Mutating a nanobody against a Ferrimonas nickel transport protein

The target is a nickel transport protein from Ferrimonas: MITLKRFTVLASLALFSASALAHFPIMECWQSNDKVQCQAGWTDGGPAQNYPVTLYDYDDNQLAEQMTDAKSMVQFDKPDSDYYLLYDPSHETTIEVDGADVMLR

The starting nanobody, numbered sequentially rather than by an antibody scheme, is: QVQLQESGGGLVQAGGSLRLSCAGSGRTDDIYFMAWFRQAPGKEREFVSSILWLSRRTVYRDSVKGRFTIARDNAANAVYLQMNSLKPEDTAVYYCAAKLVGEVPHYWGQGTQVTVSS

Backbone model:
């Protein structure tokens, strides 16, 4: 996501910038019973397999970490506390999902 | 598994507006992401905009930010794309796409033509 700091030194990046915008990470999470399930993906339709998704409480303690599976999914036991999830597969854009926004499916 | 049908395309003068709709049928309960892509003659299909189904978080191609708005229609298992301040370079076939939970590839609609005359 790039801010302008990445734009100038790589002329080939101008061509890749269109591709990078088409290849933006996405993740949606929902609650099912006592579990939190997330589906990861890319805007352009590629697989998001074997990437870490990390669950934190509001004191920023890591509660769990799971790798996305062959279907680009992860699952966690829903914590009793407030929580959030981080997903950063590109190391350029971090996706944060607040537990308060996780809805029943 | 899911079928997508676009509508709302047509001919419009530069500076004008159009609203595209994409209606889903079939396995619509599993949709978690919908998007618009477009393809002009002789060019590759390119991403335009997307929306996550539950959170409604959106992504836009830079060239359409501020002019196009994607939104979910709760009542119809559908999304729409409001296109304002249209330019001739927006001329393309616009395709709706969806991703379903537990599946990787996009499902695609048939496309709707948008033509912006100068």
């Amino acid at each position: 996501m790039i801010t302008l700091k990445r734009f100038t030194v790589l002329a080939s990046l101008a061509l890749f910038s269109a591709s990078a915008l088409a290849h933006f990470p996405i993740m949606e999470c929902w609650q099912s019973n006592d579990k939190v399930q997330c589906q990861a993906g890319w805007t352009d339709g590629g697989p998001a397999q074997n990437y870490p998704v990390t669950l934190y409480d509001y004191d920023d303690n890591q509660l769990a970490e799971q790798m996305t599976d062959a279907k680009s999914m992860v699952q966690f036991d829903k914590p009793d506390s407030d929580y959030y999830l981080l997903y950063d597969p590109s190391h350029e854009t971090t996706i944060e999902v607040d537990g308060a926004d996780v809805m029943l499916r | 598994q899911v079928q997508l049908q676009e509508s709302g395309g047509g001919l419009v003068q530069a500076g004008g507006s159009l609203r595209l709709s994409c209606a889903g049928s079939g396995r619509t309960d599993d949709i978690y992401f919908m998007a618009w892509f477009r393809q002009a003659p002789g060019k590759e299909r390119e991403f335009v905009s997307s929306i996550l189904w539950l959170s409604r978080r959106t992504v836009y191609r830079d060239s359409v930010k501020g002019r196009f708005t994607i939104a979910r229609d709760n009542a119809a298992n559908a999304v729409y794309l409001q296109m304002n301040s249209l330019k001739p370079e927006d001329t393309a076939v616009y395709y709706c796409a969806a991703k379903l939970v537990g599946e990787v590839p996009h499902y695609w609609g048939q496309g709707t033509q948008v033509t912006v005359s100068s």

All structures and binding outcomes here are computational predictions, and none has been measured.

We begin with L54I in the nanobody's CDR2, which is computed to be strongly unfavorable. L54 lies against the target's E28 and W30, and its backbone hydrogen-bonds to E28. With isoleucine, the complex cannot be modelled reliably. The two side chains are isomers, so the likely problem is shape: isoleucine branches right beside the backbone. The starting design remains the baseline.

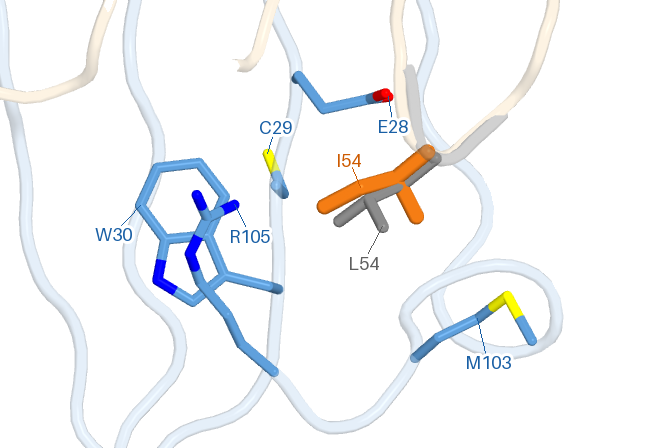
L54I overlaid on the earlier pose near target E28 and W30, with the old side chain gray, the new one orange and target residues blue. Each close-up shows one of several predicted models, with close polar atoms joined by dashes; only those that persist from model to model count as bonds in the text.

The next step pairs Y32D in CDR1 with S55N in CDR2, and the result is computed to be highly unfavorable. Y32 rests on target Q39, while S55 hydrogen-bonds to target E28 through both backbone and side chain. The variant has no dependable placement. Losing the ring or disturbing the serine's bonds could each be responsible, and neither mutation is kept.

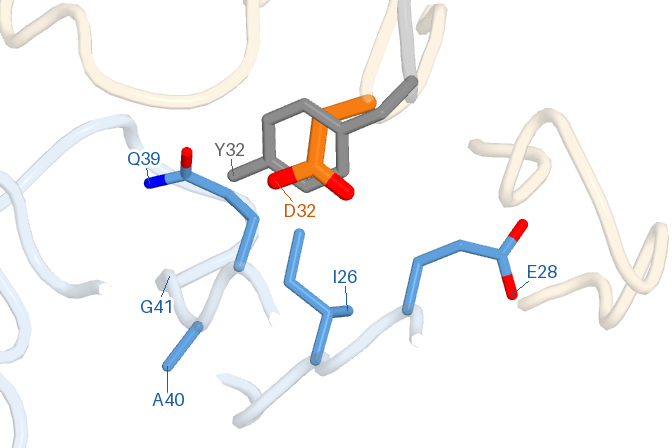
Y32D overlaid on the earlier pose, with target E28, Q39 and A40.

L52F, in CDR2, is computed to be unfavorable. The leucine sits on target I26 and E28; phenylalanine keeps these and reaches T43, but the nanobody shifts. Its Y32 gains contact with target E28 and a hydrogen bond to the Q39 backbone, its F33 trades target I26 and T43 for D44, and its F47 leaves target A22. The ring seems to fit only by displacing its neighbors, so leucine stays.

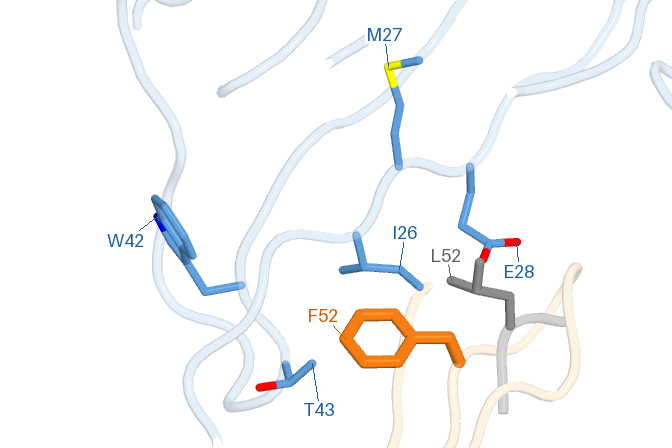
L52F beside target I26, E28 and T43.

One residue along, W53L is computed to be very unfavorable. W53 makes a backbone hydrogen bond to target E28, which leucine could in principle preserve, yet no convincing complex emerges. That contact does not explain the loss, though the tryptophan may help shape CDR2.

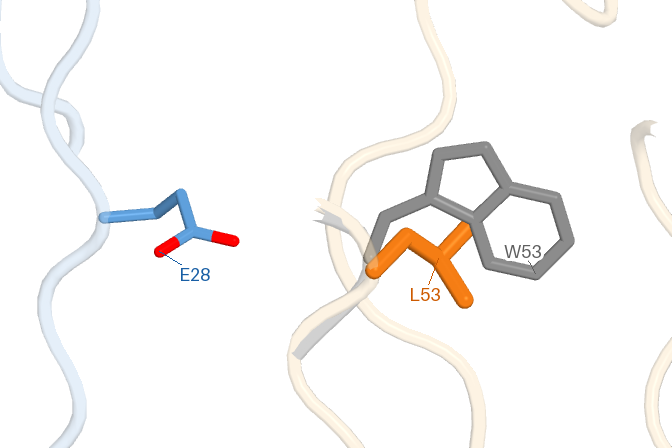
W53L overlaid on the earlier pose, next to target E28.

The step to L54T is computed to be unfavorable. Threonine retains the backbone bond to target E28, adds a side-chain hydrogen bond to it and touches target M103, but gives up leucine's packing against E28 and W30. The new polar contact apparently does not repay the lost packing, and the baseline is unchanged.

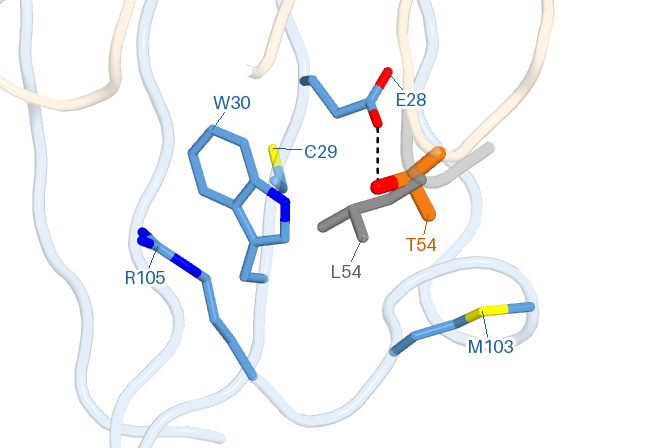
L54T among target E28, W30 and M103.

Back in CDR1, Y32F is computed to be favorable. Where tyrosine leans only on target Q39, phenylalanine meets I26, E28, Q39 and A40, suggesting that the ring settles better against these strands without its hydroxyl. Elsewhere, binder V59 gains target T43 and binder K99 hydrogen-bonds to the target's G45 backbone. Binder F33 loses T43, and binder H106 loses both its bond to the T43 backbone and its contact with target D44. Y32F enters the baseline.

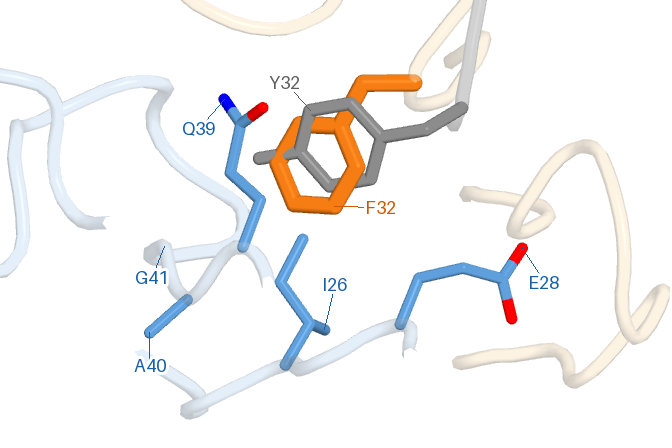
Y32F with target I26, E28, Q39 and A40.

On that background, S50P in CDR2 is computed to be favorable. Serine only grazes target T43, whereas proline sits against it, and the nanobody's framework residue F47 picks up target F24. The compact nonpolar ring plausibly fills a small gap beside the T43 loop. The baseline now carries Y32F and S50P.

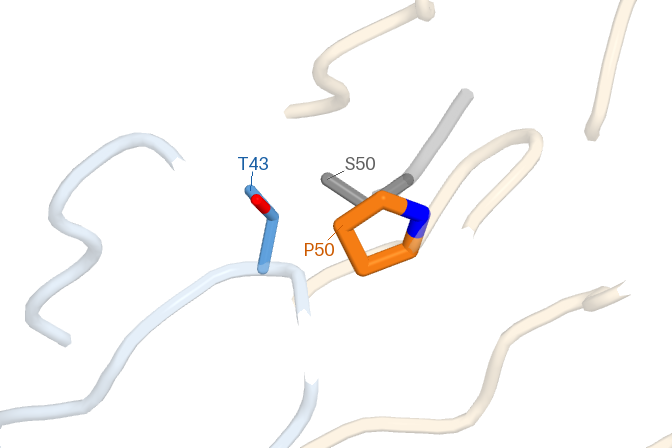
S50P next to target T43.

F33R, in CDR1, is computed to be strongly unfavorable. F33 covers target I26, and with arginine there the nanobody cannot be placed with any certainty. A charged, flexible side chain is probably a poor partner for that hydrophobic spot, so F33 is retained.

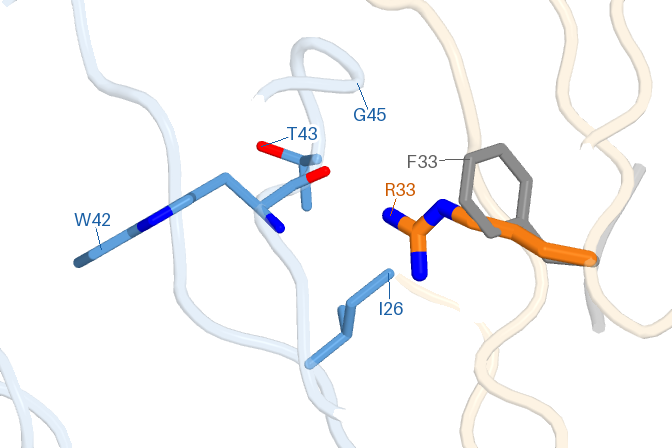
F33R near target I26, W42 and T43.

Next comes L52Y, computed to be highly unfavorable. Leucine's fit against target I26 and E28 gives way to an unreliable model. Taken with phenylalanine, this suggests too little room for an aromatic ring, and the hydroxyl may add the cost of burying a polar group. The mutation is dropped.

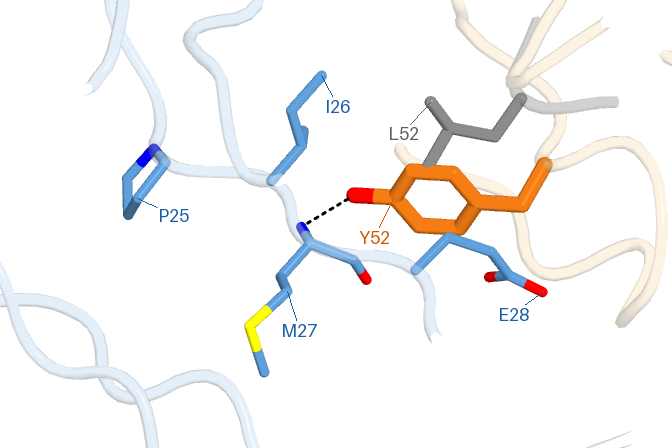
L52Y alongside target I26, M27 and E28.

Together, L54E and V59P in CDR2 are computed to be very unfavorable. In this baseline L54 contacts target E28, W30 and R105, and V59 contacts target F24 and T43. The double mutant has no trustworthy pose and is set aside. Glutamate might be repelled by E28, and proline might distort the backbone, but this step cannot separate the two.

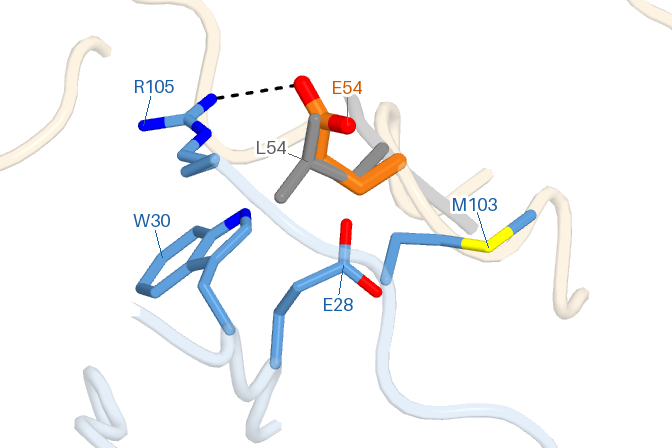
L54E with target E28, W30 and R105.

Another CDR2 pair, L52I with R57K, is computed to be strongly unfavorable. L52 lies on target I26 and E28, and R57 hydrogen-bonds to the backbone of target E96; after the swaps, the docking is too uncertain to interpret. Isoleucine's different branching or lysine's shorter reach could matter, even though hydrophobicity and charge are conserved. Both original residues stay.

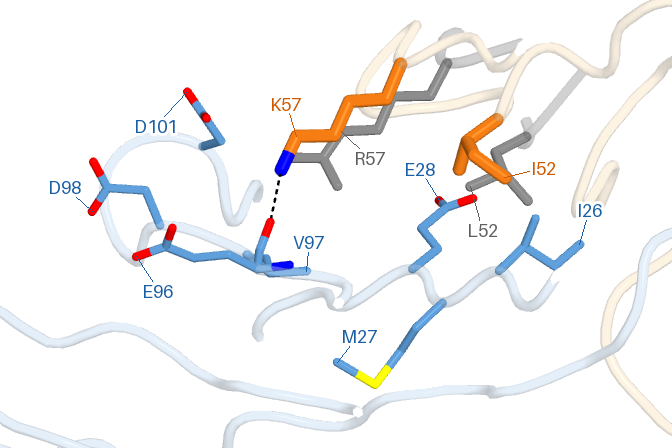
L52I and R57K with target I26, E28 and E96.

In CDR3, K99Q is computed to be unfavorable. Lysine donates a hydrogen bond to the backbone of target G45, while the shorter, neutral glutamine merely brushes target Q39. Binder F32 gains target G41, which seemingly fails to make up for the missing bond. The baseline keeps its lysine.

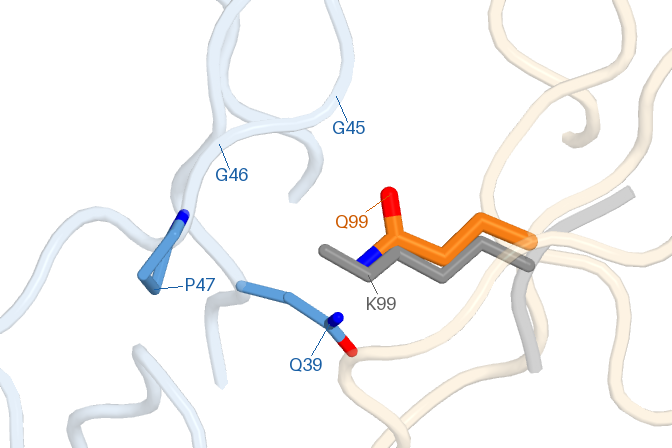
K99Q near target Q39 and G45.

Further along CDR3, G102E is computed to be unfavorable. The backbone bond to target Q39 survives, the glutamate adds packing against target K71 and M73, and binder F32 gains target G41. These contacts do not account for the result. Perhaps the loop needs a conformation that comes more easily to glycine, which is kept.

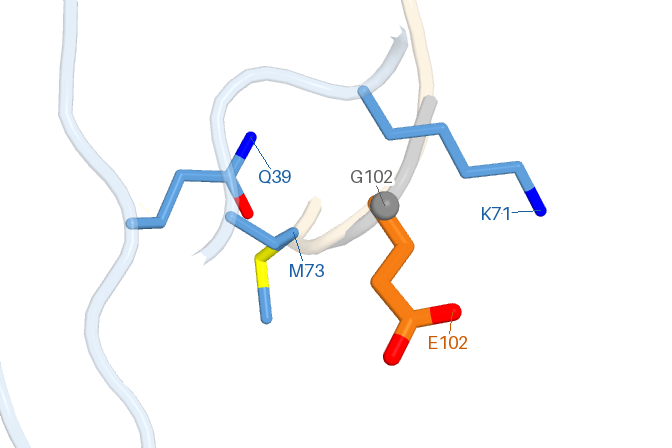
G102E beside target Q39, K71 and M73.

The single mutation V59S is computed to be highly unfavorable. Valine bridges target F24 and T43, and the serine variant yields no well-defined complex. A small polar side chain presumably cannot replace that nonpolar surface against the F24 ring, so V59 remains.

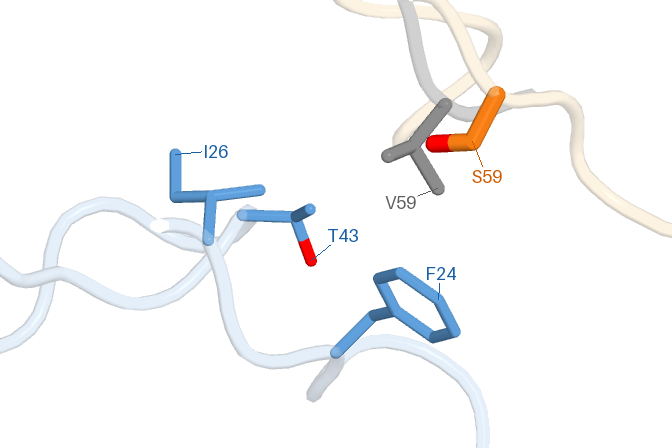
V59S with target F24, I26 and T43.

Combining I31V in CDR1 with L54N is computed to be very unfavorable. Binder I31 hydrogen-bonds through its backbone to target R105, and L54 nestles among target E28, W30 and R105. The variant cannot be positioned reliably and is discarded. Earlier results at position 54 make the polar asparagine a reasonable suspect, but I31V may contribute too.

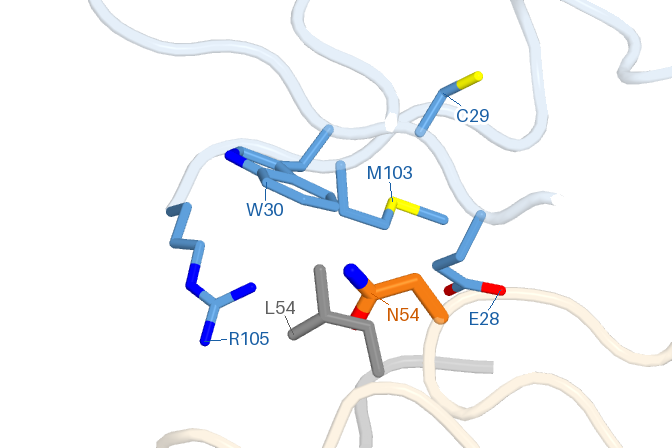
L54N among target E28, W30 and R105.

F32Y restores the starting tyrosine, now alongside P50, and is computed to be strongly unfavorable. Here phenylalanine contacts target E28, Q39 and A40. Tyrosine still lies against E28 and Q39, but loses the packing with A40 and forms hydrogen bonds to the Q39 and A40 backbone. Both directions of the swap thus favor phenylalanine, possibly because those bonds do not repay stripping water from the hydroxyl. F32 stays.

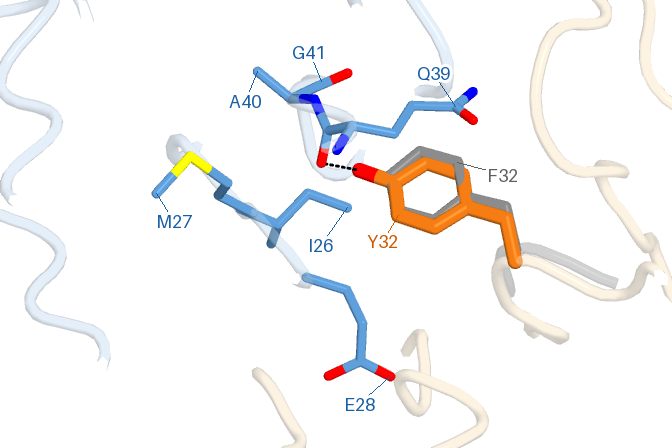
F32Y against target E28, Q39 and A40.

The CDR3 mutations V104I and H106L are jointly computed to be strongly favorable. In the baseline, V104 hardly reaches target A70, whereas the larger isoleucine rests against target K71. Leucine at 106 lies on target G45, just as histidine does. Extra reach toward the K71 loop and a less polar partner for G45 may both help, and neither is tested alone. Both join the baseline.

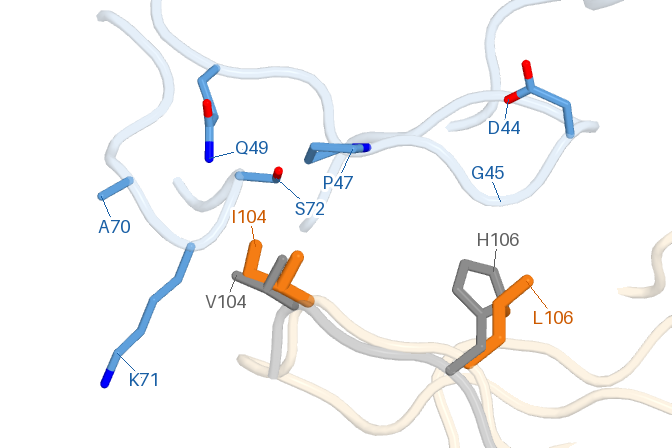
V104I and H106L with target G45, A70 and K71.

Against this baseline, P50D with L54Y is computed to be highly unfavorable. Aspartate only skims target I26 and T43, losing proline's close fit. Tyrosine keeps the contacts with target E28 and R105 and adds a hydrogen bond to R105, but leaves W30. Binder F47 loses target F24, while binder K99 and V101 gain packing with target G45 and R105, respectively. Lost nonpolar contact at either mutated site could outweigh these gains, and the pair is not kept.

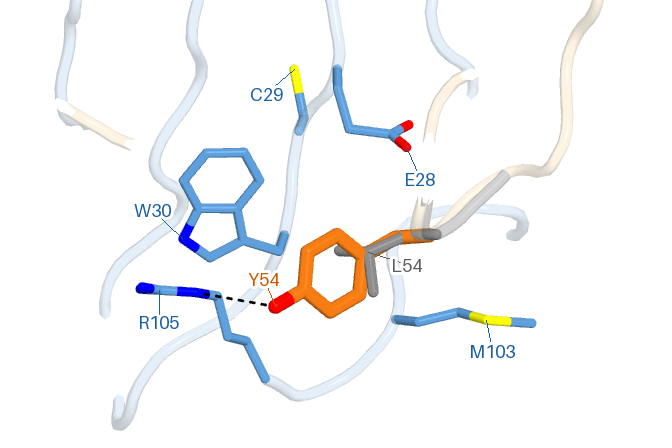
L54Y near target E28, W30 and R105.

The best design overall carries Y32F, S50P, V104I and H106L. It is computed to be far more favorable than the start, and its interface is predicted with confidence. Its sequence is: QVQLQESGGGLVQAGGSLRLSCAGSGRTDDIFFMAWFRQAPGKEREFVSPILWLSRRTVYRDSVKGRFTIARDNAANAVYLQMNSLKPEDTAVYYCAAKLVGEIPLYWGQGTQVTVSS

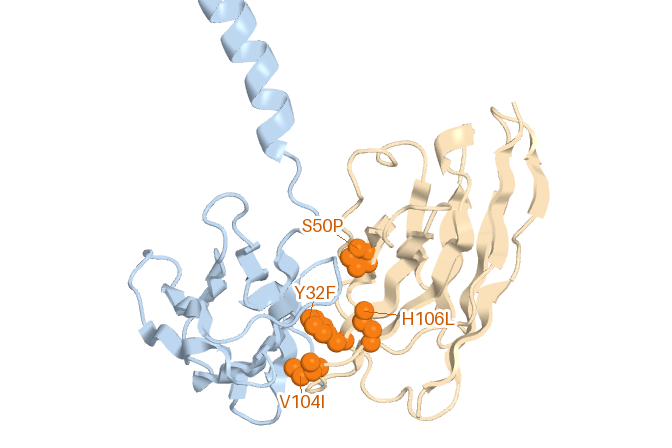
The whole final complex, with the target pale blue, the binder pale orange and the side chains that differ from the start as orange spheres.

The predictions favor a binder that lays closely fitted nonpolar side chains over the target strands bearing I26, E28, W30 and Q39. On the nanobody, that means phenylalanine at 32 and 33 and leucine at 52 and 54. Beside them, the target loops bearing F24 and T43 are best matched by compact residues, the binder's P50 and V59, supported by F47. In CDR3, the favored pair is I104 and L106, against target K71 and G45.

The favored design also preserves its polar anchors. The binder backbone from W53 to S55 and the S55 side chain engage target E28, while binder R57, K99 and G102 bond to target E96, G45 and Q39, respectively. Single mutations support keeping W53, K99 and G102; the evidence for S55 and R57 comes only from pairs.

The predictions argue against aromatic rings at binder position 52, branching next to the backbone at 54, a ring hydroxyl at 32, arginine at 33 and serine at 59. On this surface, an extra hydrogen bond gained at the expense of well-fitted packing is repeatedly computed to be a poor trade.